An aspartate on a short loop between helices sits in the middle of this site on the phage gp6-like head-tail connector protein. The binder is a nanobody, numbered sequentially along its chain rather than by an antibody scheme. Every structure here, and every gain, loss or lack of change, is computed rather than measured.

Target: MVDLLADLKKRMHIFHNSEDDNLQRILNESQAYVKDKTGFDESNERAKTLVLERARYAYNDSLEFFEDNFLGELLGLSITQLKGDSEDGET

Starting nanobody and first baseline: EVQLVESGGGLVQPGGSLRLSCVGSGRNFDFANMGWYRQAPGQEPEFLARIFRRGSIVYADSVKGRFTISRDLAKSTVYLQMDYLKPEDTAVYYCNAVPRRYLDEAWGQGTQVTVSS

Co-folded model of the target and the binder:
Amino acid sequence: MVDLLADLKKRMHIFHNSEDDNLQRILNESQAYVKDKTGFDESNERAKTLVLERARYAYNDSLEFFEDNFLGELLGLSITQLKGDSEDGET
Amino acid sequence: EVQLVESGGGLVQPGGSLRLSCVGSGRNFDFANMGWYRQAPGQEPEFLARIFRRGSIVYADSVKGRFTISRDLAKSTVYLQMDYLKPEDTAVYYCNAVPRRYLDEAWGQGTQVTVSS
Repeated sequence: MVDLLADLKKRMHIFHNSEDDNLQRILNESQAYVKDKTGFDESNERAKTLVLERARYAYNDSLEFFEDNFLGELLGLSITQLKGDSEDGET
Repeated sequence: EVQLVESGGGLVQPGGSLRLSCVGSGRNFDFANMGWYRQAPGQEPEFLARIFRRGSIVYADSVKGRFTISRDLAKSTVYLQMDYLKPEDTAVYYCNAVPRRYLDEAWGQGTQVTVSS
């Protein structure tokens, strides 16, 4: 099973549990953001990377840079829906 | 490129104190946070403390009340004051800094702290 909290903590070199509630809140917000922007959830590996990176940016009070830094990846992932599905297709 | 250099390590008796310093080079960098970790041989790195750009601080439970992080922004320096040291605090201590724009973290080479009678 995917454990985003464990993956985030490993990515950020956090080896303790004292920030878990805040990290989980940030992850929840980031999952919603990436699904809204791309149509994919974290079962897609590219979307999962975007979720983890957005969470990392949020934790570090750098969120205003996330979209600009990842604009190409957000857009690139989003358009794969069009190549794989009709415009009236599923999200 | 950001470079970090730790200093202030050494040998200290149980119950003693040390102050570690971490000096960053690269005066144009804007850090999201700076912090301290330690690693004893054969163990995973352990988070100790982090100070964020806006001044908030997080401590690991294992050191809360004994360790204090602080900084001098003009000198691009972060400090770790360690009080009531125990033999279990023996480790290599690393400082870490995370630039704000790309979060491309930097690490120092470490400074040895040994707590022994």

## Mutant 1

F29T+V58I+R100P touches all three CDRs. F29 has no stable contact and V58 rests against target E19. R100 hydrogen-bonds to target D61 and S62, pairs with E64 and touches F65. Predicted binding is stronger, and this becomes the baseline.

Of those contacts, P100 keeps only its backbone bond to target S62, while binder R53 takes over D61 and E64. I58 still meets target E19. Proline may stiffen CDR3, but no substitution can be credited alone.

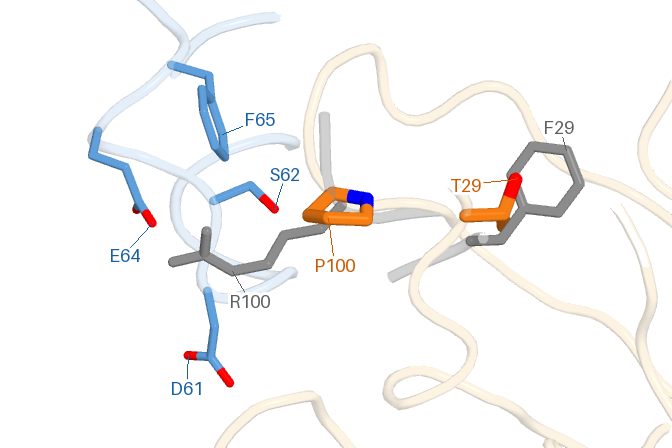
R100P and F29T with target D61, S62, E64 and F65; old side chains are gray, new ones orange and target residues blue. These views use one predicted model apiece and draw its polar contacts as dashes; the text counts only contacts that most of the models share.

## Mutant 2

R53K+R101K exchanges two arginines: R53 in CDR2 engages target D61 and E64, and R101 in CDR3 meets target F65, D68 and N69. The pair is predicted to weaken binding.

K53 makes no lasting contact, and K101 loses the salt bridge to target D68 while adding a backbone bond to Y57. Charge is preserved, so arginine's reach and broad hydrogen-bonding head probably matter.

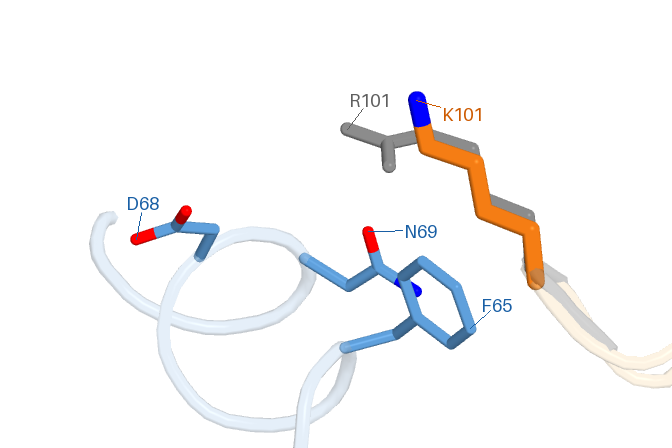
R101K with target F65, D68 and N69.

## Mutant 3

P100R+Y102L replaces the CDR3 proline bonded to target S62 and the tyrosine lying against target N69. Predicted binding is much weaker.

R100 regains its original contacts, while binder R53 trades its own for a salt bridge to target D61. L102 leaves target N69 and bonds to Y57 through its backbone. The arginines may compete for one acidic patch, and the lost ring may also hurt.

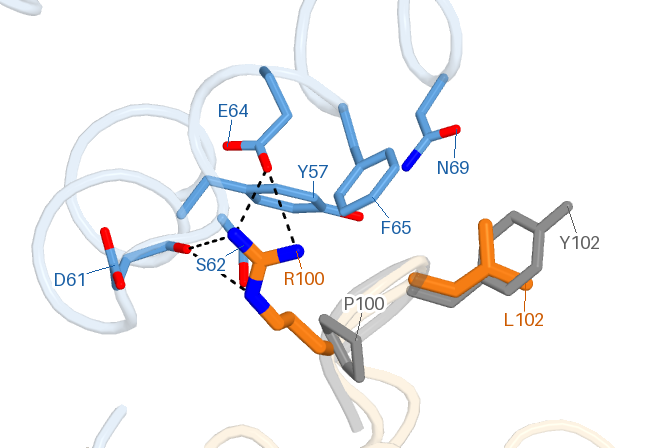
P100R and Y102L with target Y57, D61, E64 and N69.

## Mutant 4

R54H+L103K+E105L changes R54, which touches target D61; L103, nestled against target R56, Y57 and N60; and E105, which grazes target H13. The set is predicted to weaken binding greatly.

No reliable pose emerges, so contacts cannot explain the result. One plausible cost is placing a positive lysine beside target R56.

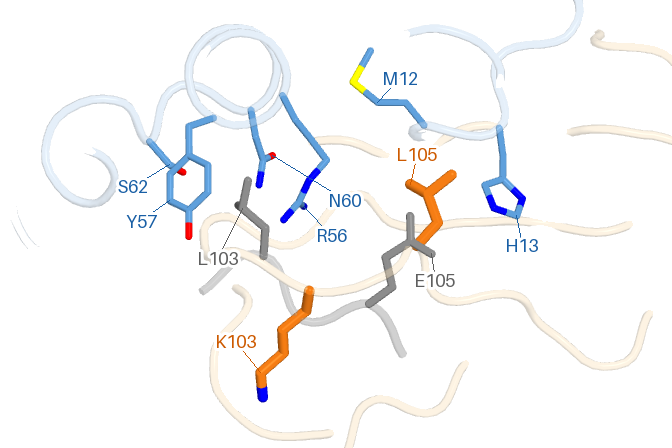
L103K and E105L with target H13, R56, Y57 and N60.

## Mutant 5

N33R+P99G+Y102R alters N33, the CDR1 hydrogen-bond partner of target N60, along with the noncontacting P99 and the tyrosine on target N69. Predicted binding is weaker.

R33 only brushes the target, and R102 swaps target N69 for a backbone bond to Y57. Arginine may be too long to replace the asparagine, and glycine may loosen CDR3.

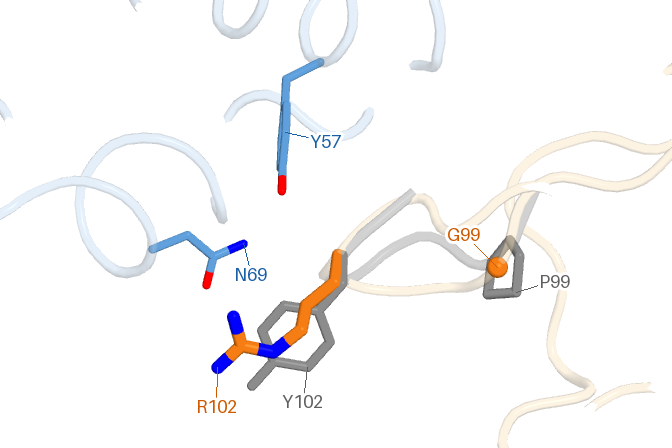
Y102R and P99G with target Y57 and N69.

## Mutant 6

R54Y+L103W puts aromatics where R54 meets target D61 and L103 meets target R56, Y57 and N60. Predicted binding becomes far weaker.

Y54 still touches target D61, but W103 merely skims E53, R56 and Y57, and binder P100 and Y102 lose their contacts. Tryptophan seems too bulky here and may displace CDR3.

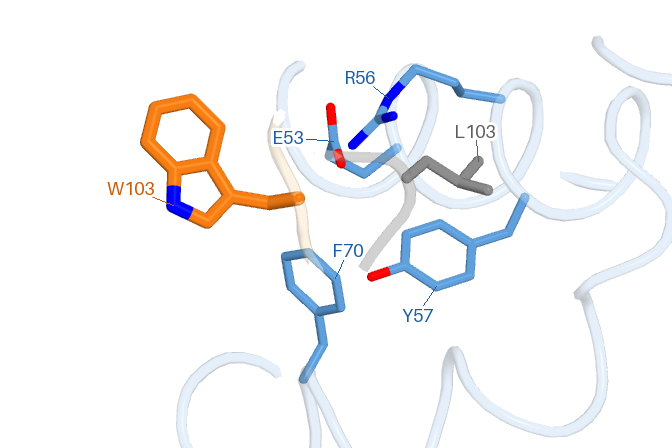
L103W with target E53, R56, Y57 and F70, the old binder laid onto the new pose.

## Mutant 7

R54Y+I58K+Y102H replaces residues resting on target D61, E19 and N69, respectively. Predicted binding is about unchanged, and the baseline stays.

Y54 hydrogen-bonds to target D61 and E64, and K58 to target S18, but H102 makes only glancing contact and CDR3 loses backbone bonds. Gains and losses may cancel. Tolerance of R54Y here points to L103W as the likelier problem in mutant 6.

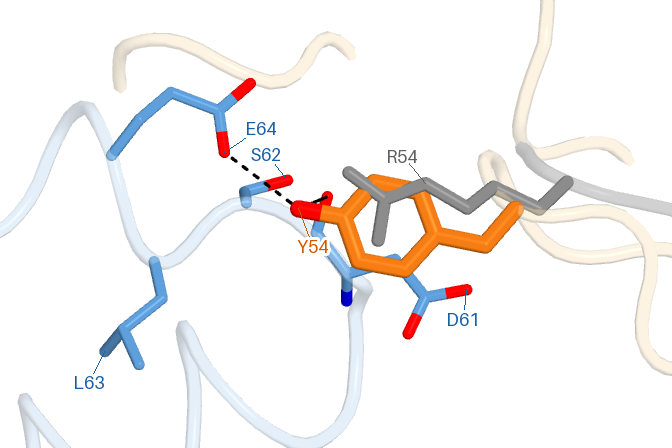
R54Y with target D61, S62, L63 and E64.

## Mutant 8

P100A+Y102R revisits the CDR3 residues contacting target S62 and N69. Together they are predicted to weaken binding sharply.

A100 keeps the bond to target S62, R102 again trades target N69 for Y57, and binder R53 no longer presses against target D61. These modest shifts hardly explain so large a drop, though lost proline rigidity may contribute.

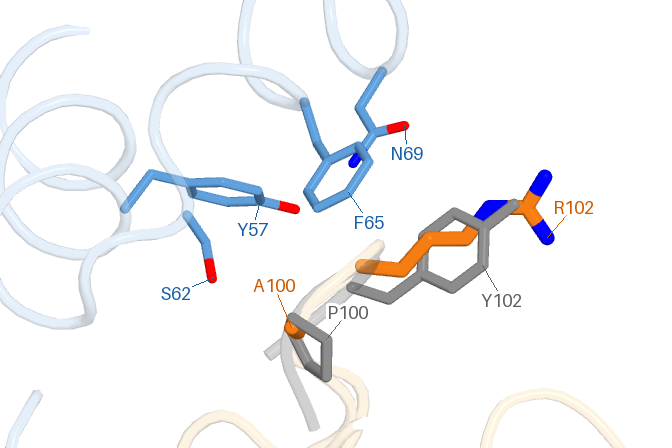
Y102R and P100A with target Y57, S62, F65 and N69.

## Mutant 9

F52I+R54K+P100E changes the CDR2 ring lying on target Y59, the arginine on target D61 and the proline at target S62. Predicted binding is much weaker.

The complex cannot be modelled with confidence. Glutamate may be repelled by target D61 and E64, and isoleucine may cover Y59 less well.

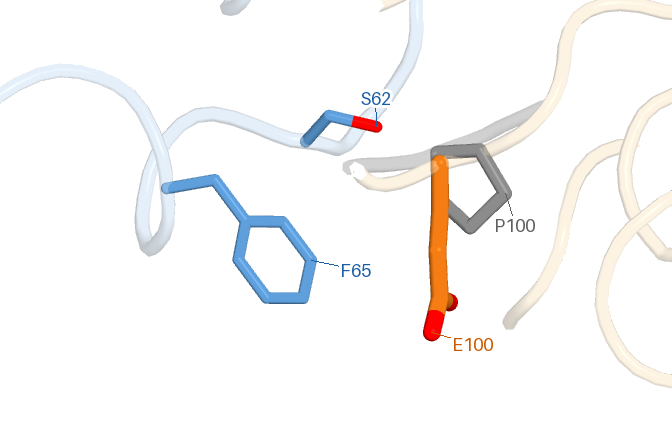
P100E with target S62 and F65.

## Mutant 10

R53S+R54H+L103E replaces both CDR2 arginines at target D61, including the partner of E64, and the leucine on target R56, Y57 and N60. This is predicted to weaken binding severely.

The nanobody's placement is uncertain. Removing positive charge beside an acidic patch and charging a hydrophobic contact are both likely costs.

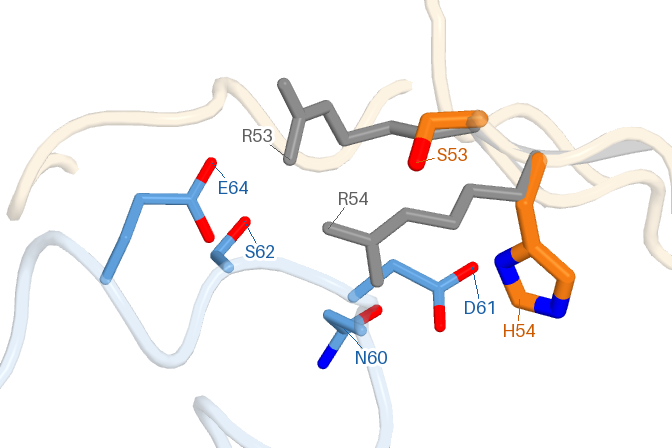
R53S and R54H with target N60, D61, S62 and E64, the mutant laid onto the baseline's pose.

## Mutant 11

R53Q+L103S puts neutral polar groups where R53 grips target D61 and E64 and L103 lies against target R56, Y57 and N60. Predicted binding is far weaker.

There is no dependable pose to inspect. Glutamine cannot form a salt bridge and serine offers little nonpolar surface, so either could be responsible.

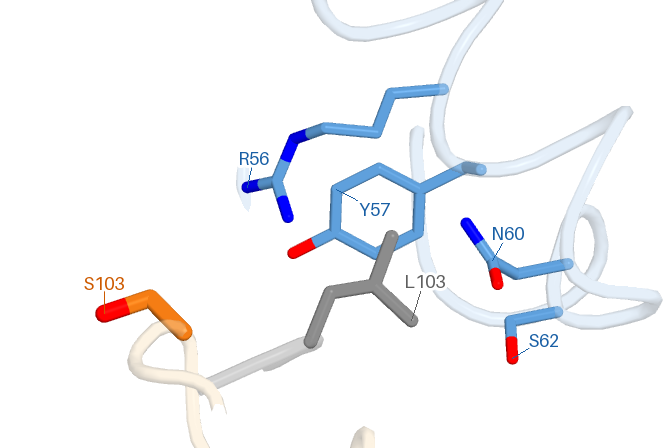
L103S with target R56, Y57, N60 and S62, the mutant laid onto the baseline's pose.

## Mutant 12

N33D+Y102I changes the hydrogen-bond partner of target N60 and the ring against target N69. The result is much weaker predicted binding.

The model settles on no trustworthy arrangement. Aspartate lacks asparagine's side-chain hydrogen-bond donor and isoleucine lacks a flat face, and both differences may matter.

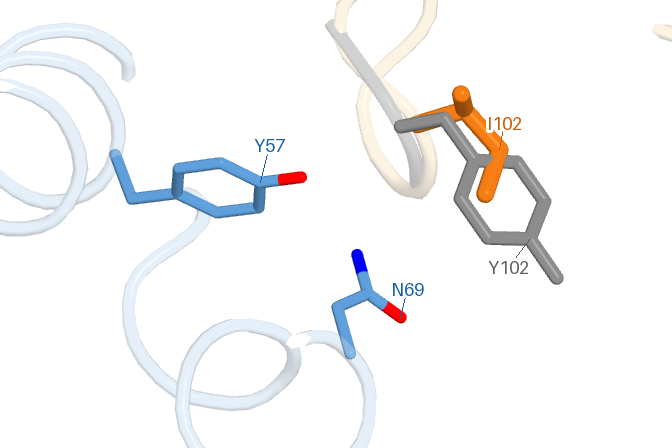
Y102I with target Y57 and N69.

## Mutant 13

F52V+R53K+Y102R spans the interface: F52 touches target Y59, R53 holds target D61 and E64, and Y102 meets target N69. The combination is predicted to weaken binding greatly.

Its contacts cannot be assigned reliably. R53K and Y102R both appear in earlier unfavorable mutants, so the effect of shrinking F52 is unclear.

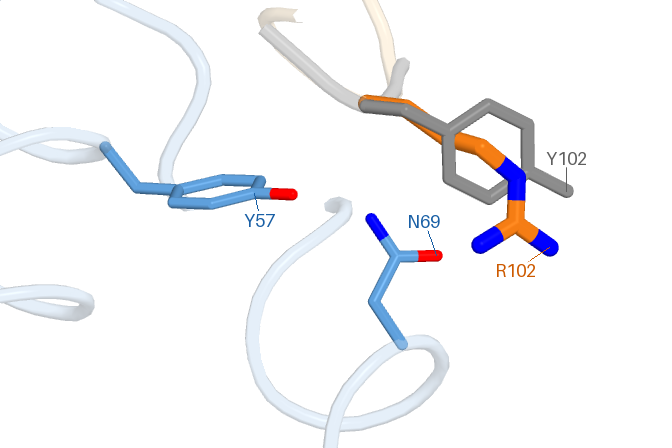
Y102R with target Y57 and N69.

## Mutant 14

V98I+P99I alters neighbors in CDR3. V98 only grazes target N60, and P99 has no persistent contact. Predicted binding is stronger, and both substitutions join the baseline.

Neither isoleucine adds a contact. Binder R53 gains a backbone bond to target D61, while binder F47 leaves target H16 and binder L103 loses its backbone bond to target R56. The benefit may come indirectly, through loop shape.

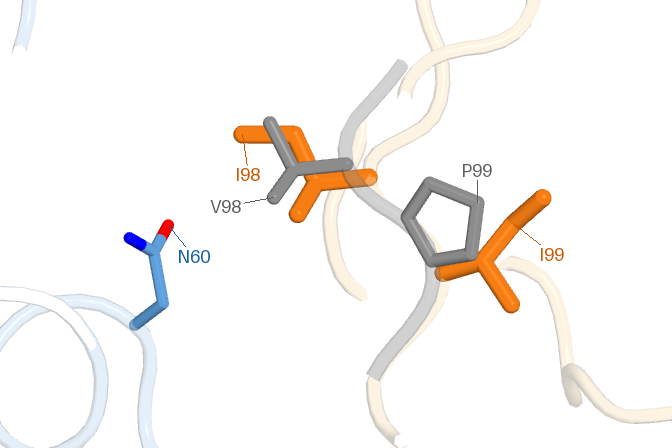
V98I and P99I with target N60.

## Mutant 15

I98V+P100F+Y102F changes I98, lightly touching target N60; P100, now against target F65 as well as S62; and Y102, on target N69. Predicted binding is much weaker than for the new baseline.

No convincing pose is found. Phenylalanine may crowd position 100, but its effect cannot be separated from the reversion or the lost tyrosine hydroxyl.

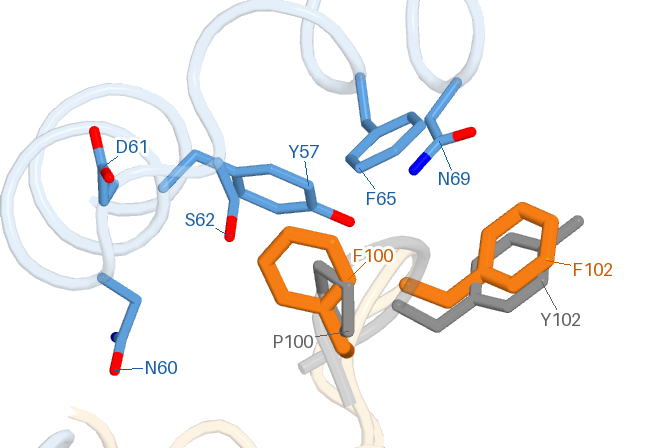
P100F and Y102F with target Y57, S62, F65 and N69.

## Mutant 16

R54K+S56T makes conservative substitutions in CDR2. R54 rests on target D61 and bonds to it through the binder's backbone, while S56 has no regular contact. Predicted binding is essentially the same, so the baseline stays.

K54 keeps both interactions, which suggests they do not need arginine's head group.

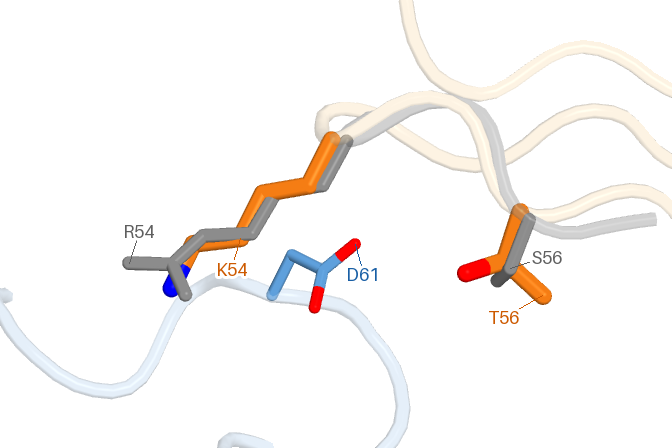
R54K and S56T with target D61.

## What the predictions favor

The best design is mutant 14, carrying F29T+V58I+V98I+P99I+R100P. Its predicted binding is much stronger than the starting nanobody's, with moderate confidence in the modelled interface.

Final nanobody: EVQLVESGGGLVQPGGSLRLSCVGSGRNTDFANMGWYRQAPGQEPEFLARIFRRGSIIYADSVKGRFTISRDLAKSTVYLQMDYLKPEDTAVYYCNAIIPRYLDEAWGQGTQVTVSS

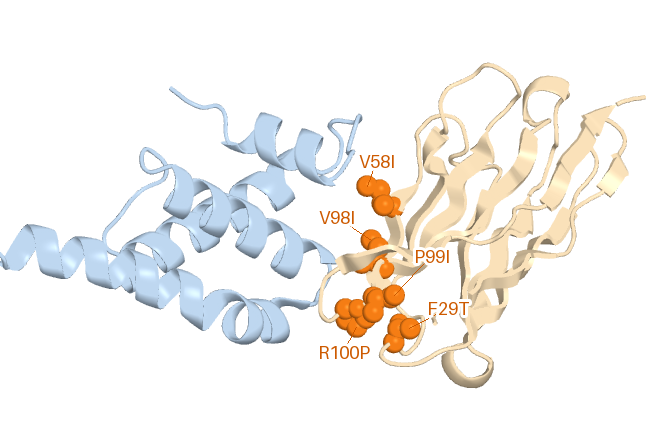
The final complex, with the target pale blue, the binder pale orange and side chains that differ from the start as orange spheres.

The predictions favor arginine at binder position 53 to span target D61 and E64, and leucine at binder 103 against target R56, Y57 and N60. Around these, they favor the small amide of N33 for target N60, the ring of F52 for target Y59, R101 for target F65 and N69, and Y102 for target N69. CDR3 fares best with isoleucines at 98 and 99 followed by proline at 100. Binder position 54 appears to tolerate lysine or tyrosine, 58 lysine, and 102 histidine.

Every mutant combines substitutions, so these preferences are inferred. The predictions argue against shortening or neutralizing binder R53, making 103 charged, polar or bulky, removing the rings at 52 and 102, charging 33, or replacing P100.